The starting design was a 117-residue nanobody set against a bacterial DUF2442 domain-containing protein.

Target: MYSGVKEVQPLPDYELLLTFENNEKRIFDMKPCLNKGLFKQLKDISLFNSVHVSFDTIQWDNGLDLCPEFLYTESISYTEKIPLKVQV

Starting nanobody: EVQLVESGGGLVQPGGSLTLSCAASGFTFSNYKMAWYRQAPGKKRELVAYINIYGGPYYMKSVKGRFTISRDNAKNSVYLQMNSLRAEDTAVYYCAASNPITRVEYWGQGTLVTVSS

This is the structural model for those sequences.
Amino acid sequence: MYSGVKEVQPLPDYELLLTFENNEKRIFDMKPCLNKGLFKQLKDISLFNSVHVSFDTIQWDNGLDLCPEFLYTESISYTEKIPLKVQV
Amino acid sequence: EVQLVESGGGLVQPGGSLTLSCAASGFTFSNYKMAWYRQAPGKKRELVAYINIYGGPYYMKSVKGRFTISRDNAKNSVYLQMNSLRAEDTAVYYCAASNPITRVEYWGQGTLVTVSS
């Protein structure tokens, strides 16, 4: 059973930073979805940036959404995507 | 005044069926994503299913294939058809509504479903 989404942040290049209820952070790449149906509208950066949490998943102001299972299975771990920084 | 009124709960044997209804008033129903949540005694409230403004449904894994969410915008109502009920489906079921633009959420008072021999 997949954890719900509690926080989402839009990132450059049509990526999303997701925080799940278990506090796990993952990066989701929207680009594969942007050529499909109504998801083409999300190429508009203003609309893409409207992303927010609704009912344990994410949605945009046009009412499109993605389910938590899809978001989790198709994302990658935040630490896997972004290398560890050397602390000075 | 906004109201979400659930009905259709009751006592049913395992393997049985119930249909829950939620009648909405006080807002433009077709603009709202609708959801059913449930809360069993001693447990956190959990999402059961939602249906977006386009009629696209989503189901939690434990109910997929057994439950069907639907909406009727002409009647300002959302429904949950529950089939093949199990003891673990026993809970208070809540109707919820969310506007994608304003982010406003509304919640019903719940209807009790008891699945017991």

All structures and binding effects here were predicted, and experiments might show otherwise. Numbering runs sequentially along each chain, following no antibody scheme.

The nanobody gathered Lys33, Ala35, Tyr37, Ala96 and Ser98 around Phe55, a loop residue of the target, with Lys33 also forming a salt bridge to target Asp65. CDR2 laid its tyrosines on the neighbouring surface, while CDR3 reached target His52, Ser54 and Asp61. Each mutant was built on the best design so far, the working design, and its replacements were kept only if predicted binding improved.

## N52M and S98R

Asn52 in CDR2 grazed target Gly63 and Asp65, while Ser98 in CDR3 hydrogen-bonded to target Ser54 and lay against Phe55. The predicted effect of N52M with S98R on binding was strongly negative. No reliable bound arrangement emerged. Either longer side chain might have crowded the interface.

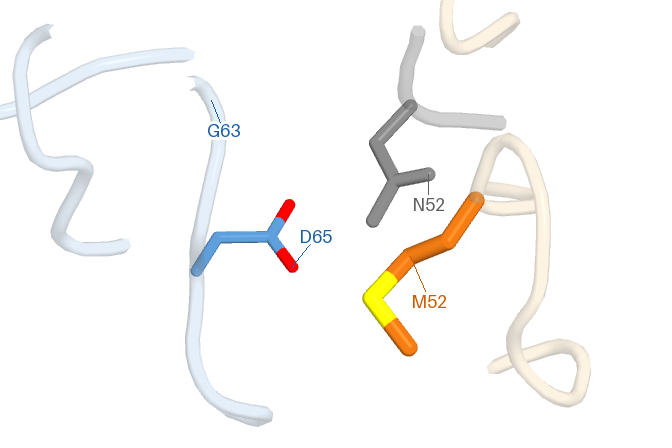
N52M, with the old side chain gray, the new one orange, and target Gly63 and Asp65 blue. Dashes in these pictures mark polar contacts in a single prediction; the text follows the consensus of the predictions, so the two can differ.

## N52K

N52K alone replaced that same asparagine beside target Gly63 and Asp65. What came of it was a steep decline in predicted binding. The nanobody could not be placed with confidence. A lysine near an aspartate looks attractive, but this spot probably lacked room for one.

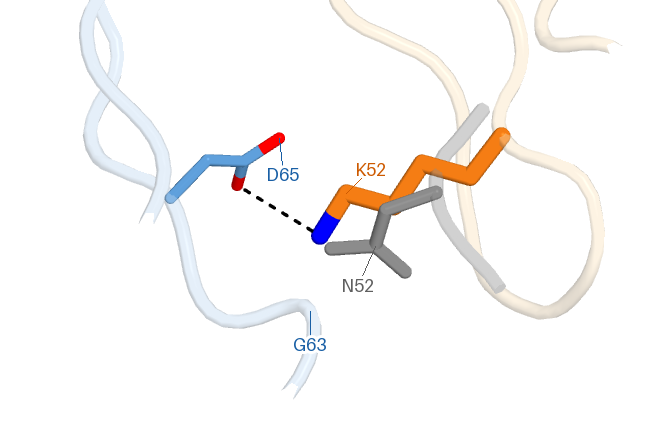
N52K beside target Gly63 and Asp65.

## N99D

Asn99 in CDR3 only brushed target Gln59. The N99D mutant was expected to bind about as strongly as the working design. The aspartate stayed just as marginal, so its charge apparently had little to act on.

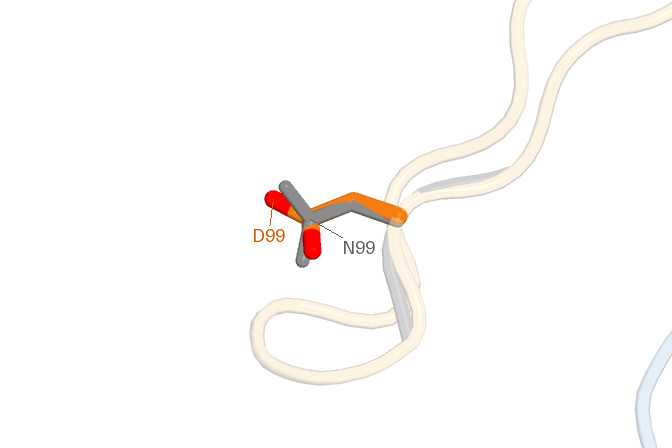
N99D, with no target residue near enough to draw.

## P100A and R103T

In CDR3, Pro100 rested on target Gly63 and used its backbone to hydrogen-bond to His52. Binder Arg103 lay against target His52, hydrogen-bonded to it and the Ser50 backbone, and formed a salt bridge with Asp61. The model suggested that P100A with R103T left affinity far lower. There was no convincing complex to inspect. Threonine presumably could not match the arginine's reach or charge, though losing the rigid proline may also have mattered.

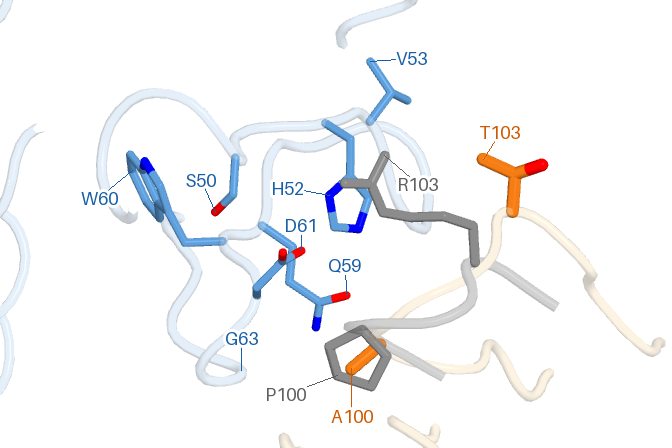
P100A and R103T with target Ser50, His52, Val53, Gln59, Trp60, Asp61 and Gly63.

## Y50D and Y54G

In CDR2, Tyr50 covered target Thr57 and Asp65, while Tyr54 met target Leu38, Gly63 and Leu64 and hydrogen-bonded to the Asn62 backbone. Set against Y50D with Y54G, the working design remained much the better predicted binder. The mutant had no well-defined binding position. Glycine removed a well-connected ring and aspartate put negative charge near target Asp65, either of which could have been responsible.

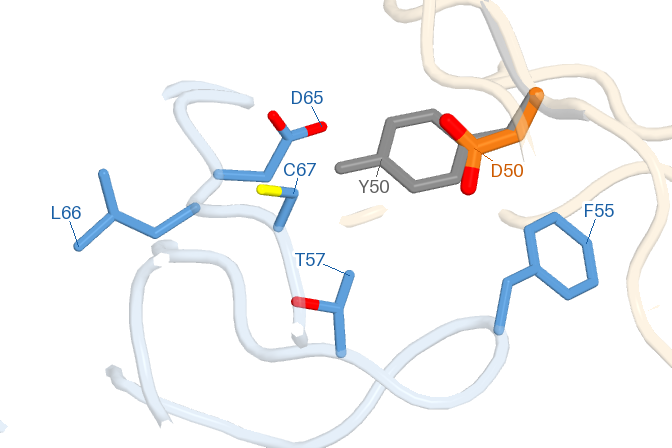
Y50D overlaid on the earlier design's pose, with target Phe55, Thr57, Asp65, Leu66 and Cys67.

## A97W and I101Y

Ala97 in CDR3 skimmed target Phe55, and Ile101 leaned on target Asp61. Comparing A97W plus I101Y with the working design, the predicted advantage went heavily to the working design. The mutant's placement was uncertain. Excess bulk seemed a likely cause, though neither ring was tested alone.

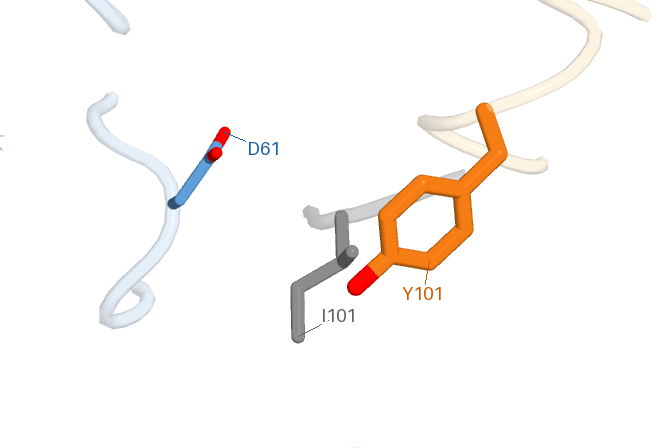
I101Y overlaid on the earlier design's pose, beside target Asp61.

## I53P and S98D

Ile53 in CDR2 sat on target Gly63, and binder Ser98 contacted target Ser54 and Phe55. The computed effect of I53P with S98D on binding was negative. Asp98 kept the serine's contacts and added a hydrogen bond to target Gln59, but Pro53 scarcely reached Gly63. Poorer packing, a constrained backbone or the new charge may have outweighed the added bond.

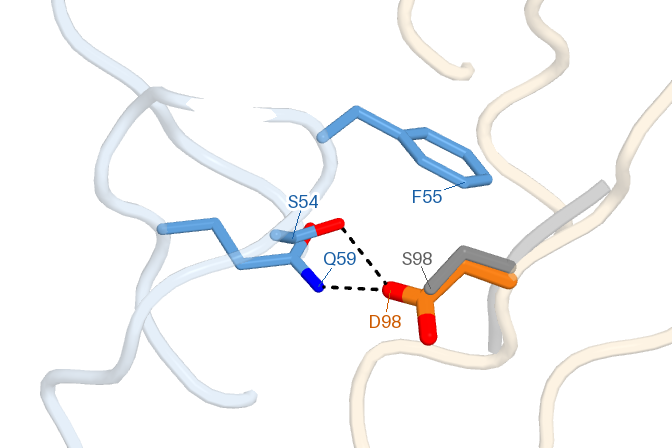
S98D with target Ser54, Phe55 and Gln59.

## K33Y and Y58K

Lys33 in CDR1 ran alongside target Phe55 and paired with Asp65, while Tyr58 in CDR2 rested on target Cys67 and Pro68. Introducing K33Y and Y58K brought a sharp decline in predicted binding. No dependable complex resulted. The pair removed both a salt bridge and aromatic packing, and their likely costs could not be separated.

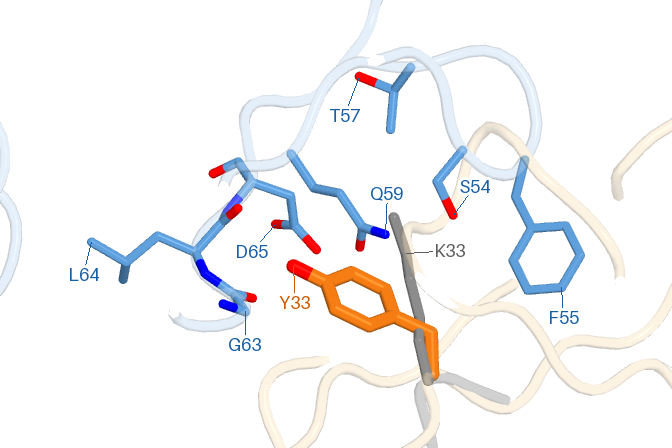
K33Y overlaid on the earlier design's pose, with target Ser54, Phe55, Thr57, Gln59, Gly63, Leu64 and Asp65.

## P100H

Binder Pro100 touched target Gly63 and held His52 through a backbone hydrogen bond. The P100H mutant was predicted to bind about as strongly as the working design. His100 stayed on Gly63 but bonded to the backbone of target Asp61 instead, and binder Ile101 lost its packing there. The gains and losses seemed to cancel.

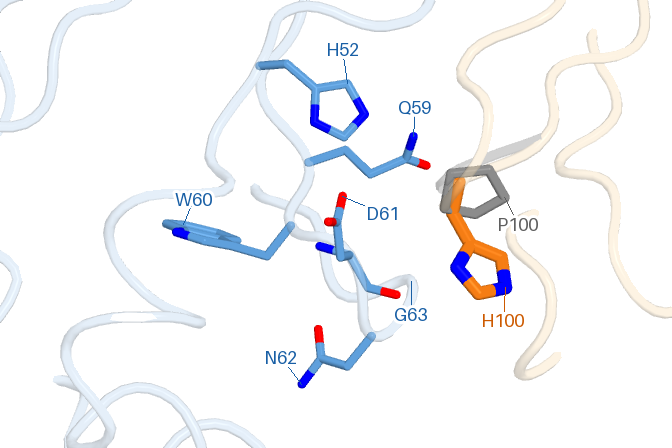
P100H among target His52, Gln59, Trp60, Asp61, Asn62 and Gly63.

## S98N

S98N put an amide in place of the CDR3 serine that bonded to target Ser54 and touched Phe55. The model suggested that this left affinity far higher, and the mutant became the working design. Asn98 preserved those contacts and also hydrogen-bonded to target Gln59, while binder Glu105 came against Phe55. The slightly longer side chain probably suited the span between Ser54 and Gln59. Aspartate had made the same bonds in a mutant that fared worse, but it carried a charge and came with I53P.

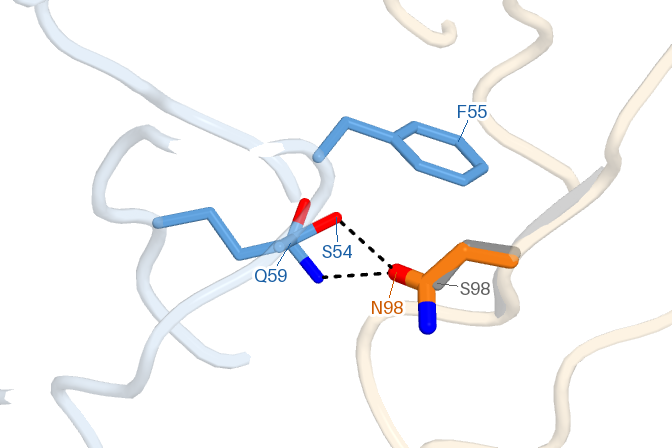
S98N with target Ser54, Phe55 and Gln59.

## G56N and I101K

Gly56 in CDR2 had no consistent contact with the target, and Ile101 in CDR3 lay on target Asp61. With G56N and I101K in place, the working design was outperformed in predicted binding, so both were carried forward. Asn56 found no steady partner, Lys101 only brushed Asp61, and binder Glu105 eased off target Phe55. Attraction between the lysine and Asp61 was plausible, but the contacts did not explain the gain.

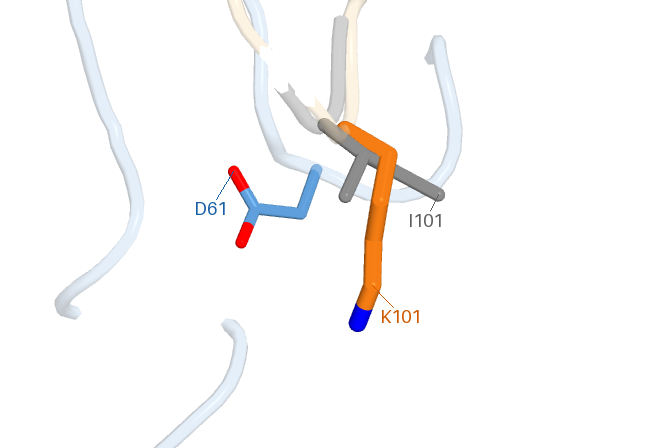
I101K beside target Asp61.

## N98L

Binder Asn98 now bridged target Ser54 and Gln59 next to Phe55. Between N98L and the working design, the predicted advantage lay overwhelmingly with the working design. The mutant could not be positioned reliably. Leucine is close to asparagine in size but its side chain cannot hydrogen-bond, which suggested that polarity mattered here.

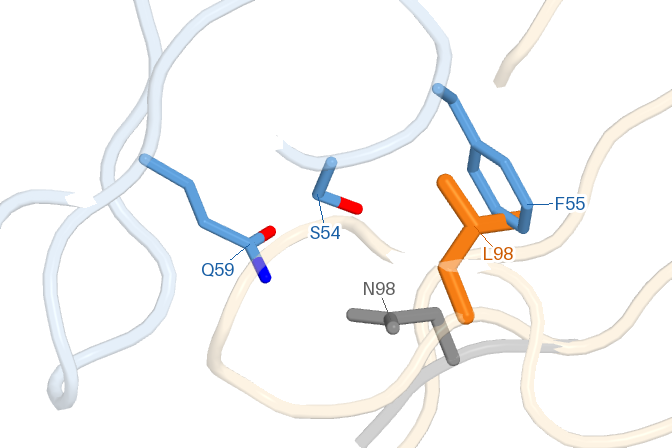
N98L overlaid on the earlier design's pose, with target Ser54, Phe55 and Gln59.

## E105S

Glu105 in CDR3 made only glancing contact with target Phe55. The predicted effect of E105S on binding was roughly neutral. Ser105 had no lasting target contact, consistent with a position that contributed little.

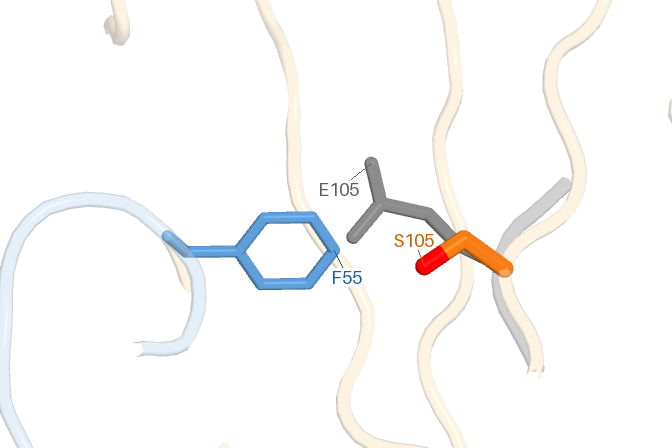
E105S near target Phe55.

## A35M and I53H

Ala35 in CDR1 abutted target Phe55, and Ile53 in CDR2 covered target Gly63. Introducing A35M and I53H gave a large drop in modelled binding. Both new residues kept those partners, but their neighbours' contacts shifted. Binder Lys33 came off Phe55 and hydrogen-bonded to target Thr57. In the framework, Leu47 lost the packing it had by then on target Phe55 and Asp56, while Tyr37 met Asp56 and bonded to its backbone. Methionine may have distorted the pocket for Phe55, although the histidine could have shared the blame.

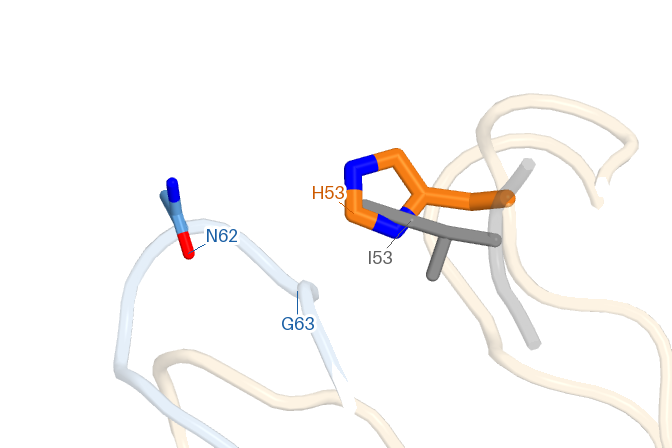
I53H beside target Asn62 and Gly63.

## K101Q and R103L

Binder Lys101 grazed target Asp61, and Arg103 engaged target Ser50, His52 and Asp61. The mutant carrying K101Q and R103L was expected to bind less strongly. Gln101 remained peripheral, and Leu103 still lay on His52 but without the hydrogen bonds or salt bridge. Those losses were the likeliest cause, though both replacements removed positive charge near Asp61.

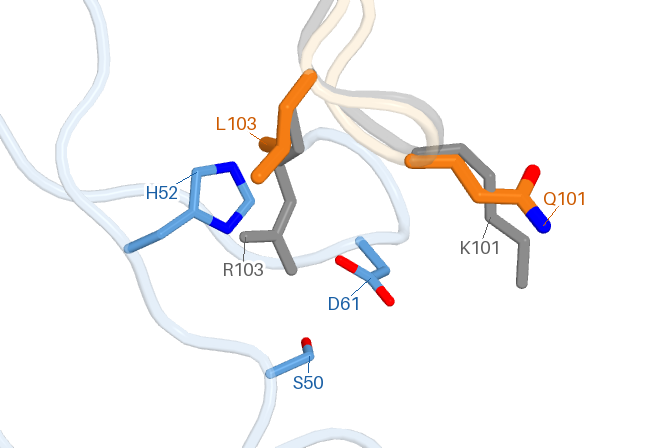
R103L and K101Q with target Ser50, His52 and Asp61.

## N98S and P100V

Binder Asn98 bonded to target Ser54 and Gln59, while Pro100 held target His52 through its backbone and touched Gln59 and Gly63. According to the model, N98S with P100V left affinity much lower. Ser98 retained only packing against target Phe55, and Val100 only against Gly63. The vanished hydrogen bonds probably accounted for the fall, in keeping with the earlier preference for asparagine, but valine's share was unknown.

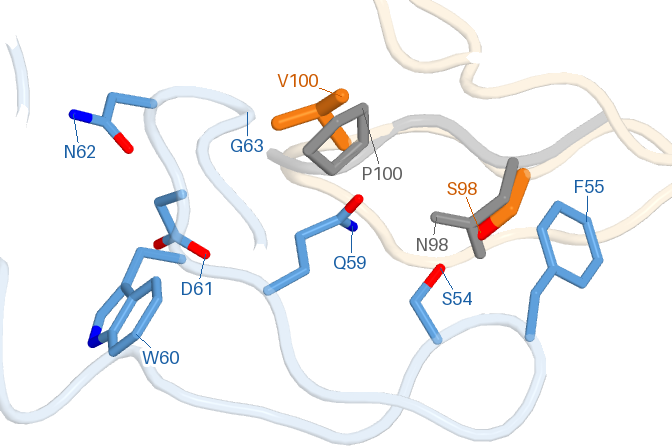
P100V and N98S with target Ser54, Phe55, Gln59, Trp60, Asp61, Asn62 and Gly63.

## Y58M and A97T

Tyr58 in CDR2 spanned target Cys67 and Pro68, and Ala97 in CDR3 hardly reached target Phe55. Faced with Y58M and A97T, the working design stayed by far the better predicted binder. Met58 kept only Cys67, and Thr97 remained marginal. Binder Leu47 and Tyr50 both slipped off Phe55, with Leu47 also leaving target Asp56. The ring at 58 may have braced this side of the interface, or the branched threonine may have disturbed it.

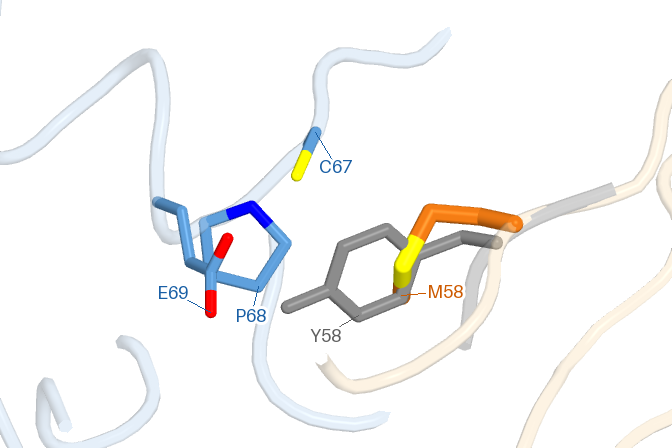
Y58M with target Cys67, Pro68 and Glu69.

## Y50S and N99H

Tyr50 in CDR2 now lay across target Phe55, Thr57 and Asp65, while Asn99 in CDR3 had no persistent target contact. For Y50S with N99H against the working design, the predicted advantage went to the mutant, and both replacements were kept. Ser50 touched only Phe55 and His99 found no regular partner. However, binder Lys33 gained a hydrogen bond to the target backbone at Ser54, as did Tyr58 at Ser54 and Phe55. A smaller residue at 50 perhaps let these neighbours settle closer, though neither replacement was tested alone. The earlier aspartate was also small, but was charged and accompanied by Y54G.

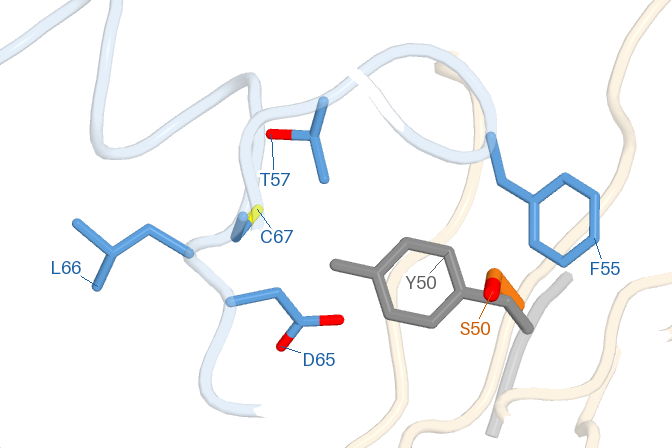
Y50S with target Phe55, Thr57, Asp65, Leu66 and Cys67.

## The resulting design

The best design overall carried Y50S, G56N, S98N, N99H and I101K. It had a confidently modelled interface and was predicted to bind far better than the start.

Final nanobody: EVQLVESGGGLVQPGGSLTLSCAASGFTFSNYKMAWYRQAPGKKRELVASINIYGNPYYMKSVKGRFTISRDNAKNSVYLQMNSLRAEDTAVYYCAANHPKTRVEYWGQGTLVTVSS

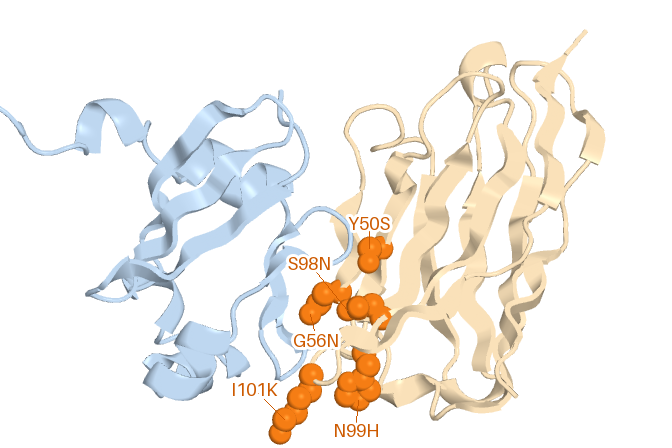
The whole final complex, with the target pale blue, the binder pale orange and side chains that differ from the start as orange spheres.

The predictions favoured a snug pocket for target Phe55, lined by binder Lys33, Ala35, Tyr37, Leu47, Ser50, Ala96 and Asn98, with polar contacts around it. The clearest preference was for a neutral amide at binder position 98, linking target Ser54 and Gln59. Asparagine also suited position 52, where it ended up hydrogen-bonded to target Asp65.

With less certainty, since the replacements came in pairs, the predictions favoured positive side chains at 33, facing target Asp65, and at 103 and perhaps 101, facing target Asp61. They also leaned toward tyrosines at binder 54 and 58 and a small neutral residue at 50. Positions 99 and 105 tolerated the changes tried, and 100 accepted histidine. They argued most directly against leucine at 98 and lysine at 52, and more tentatively against bulk at 35 or 97 and negative charge at 50.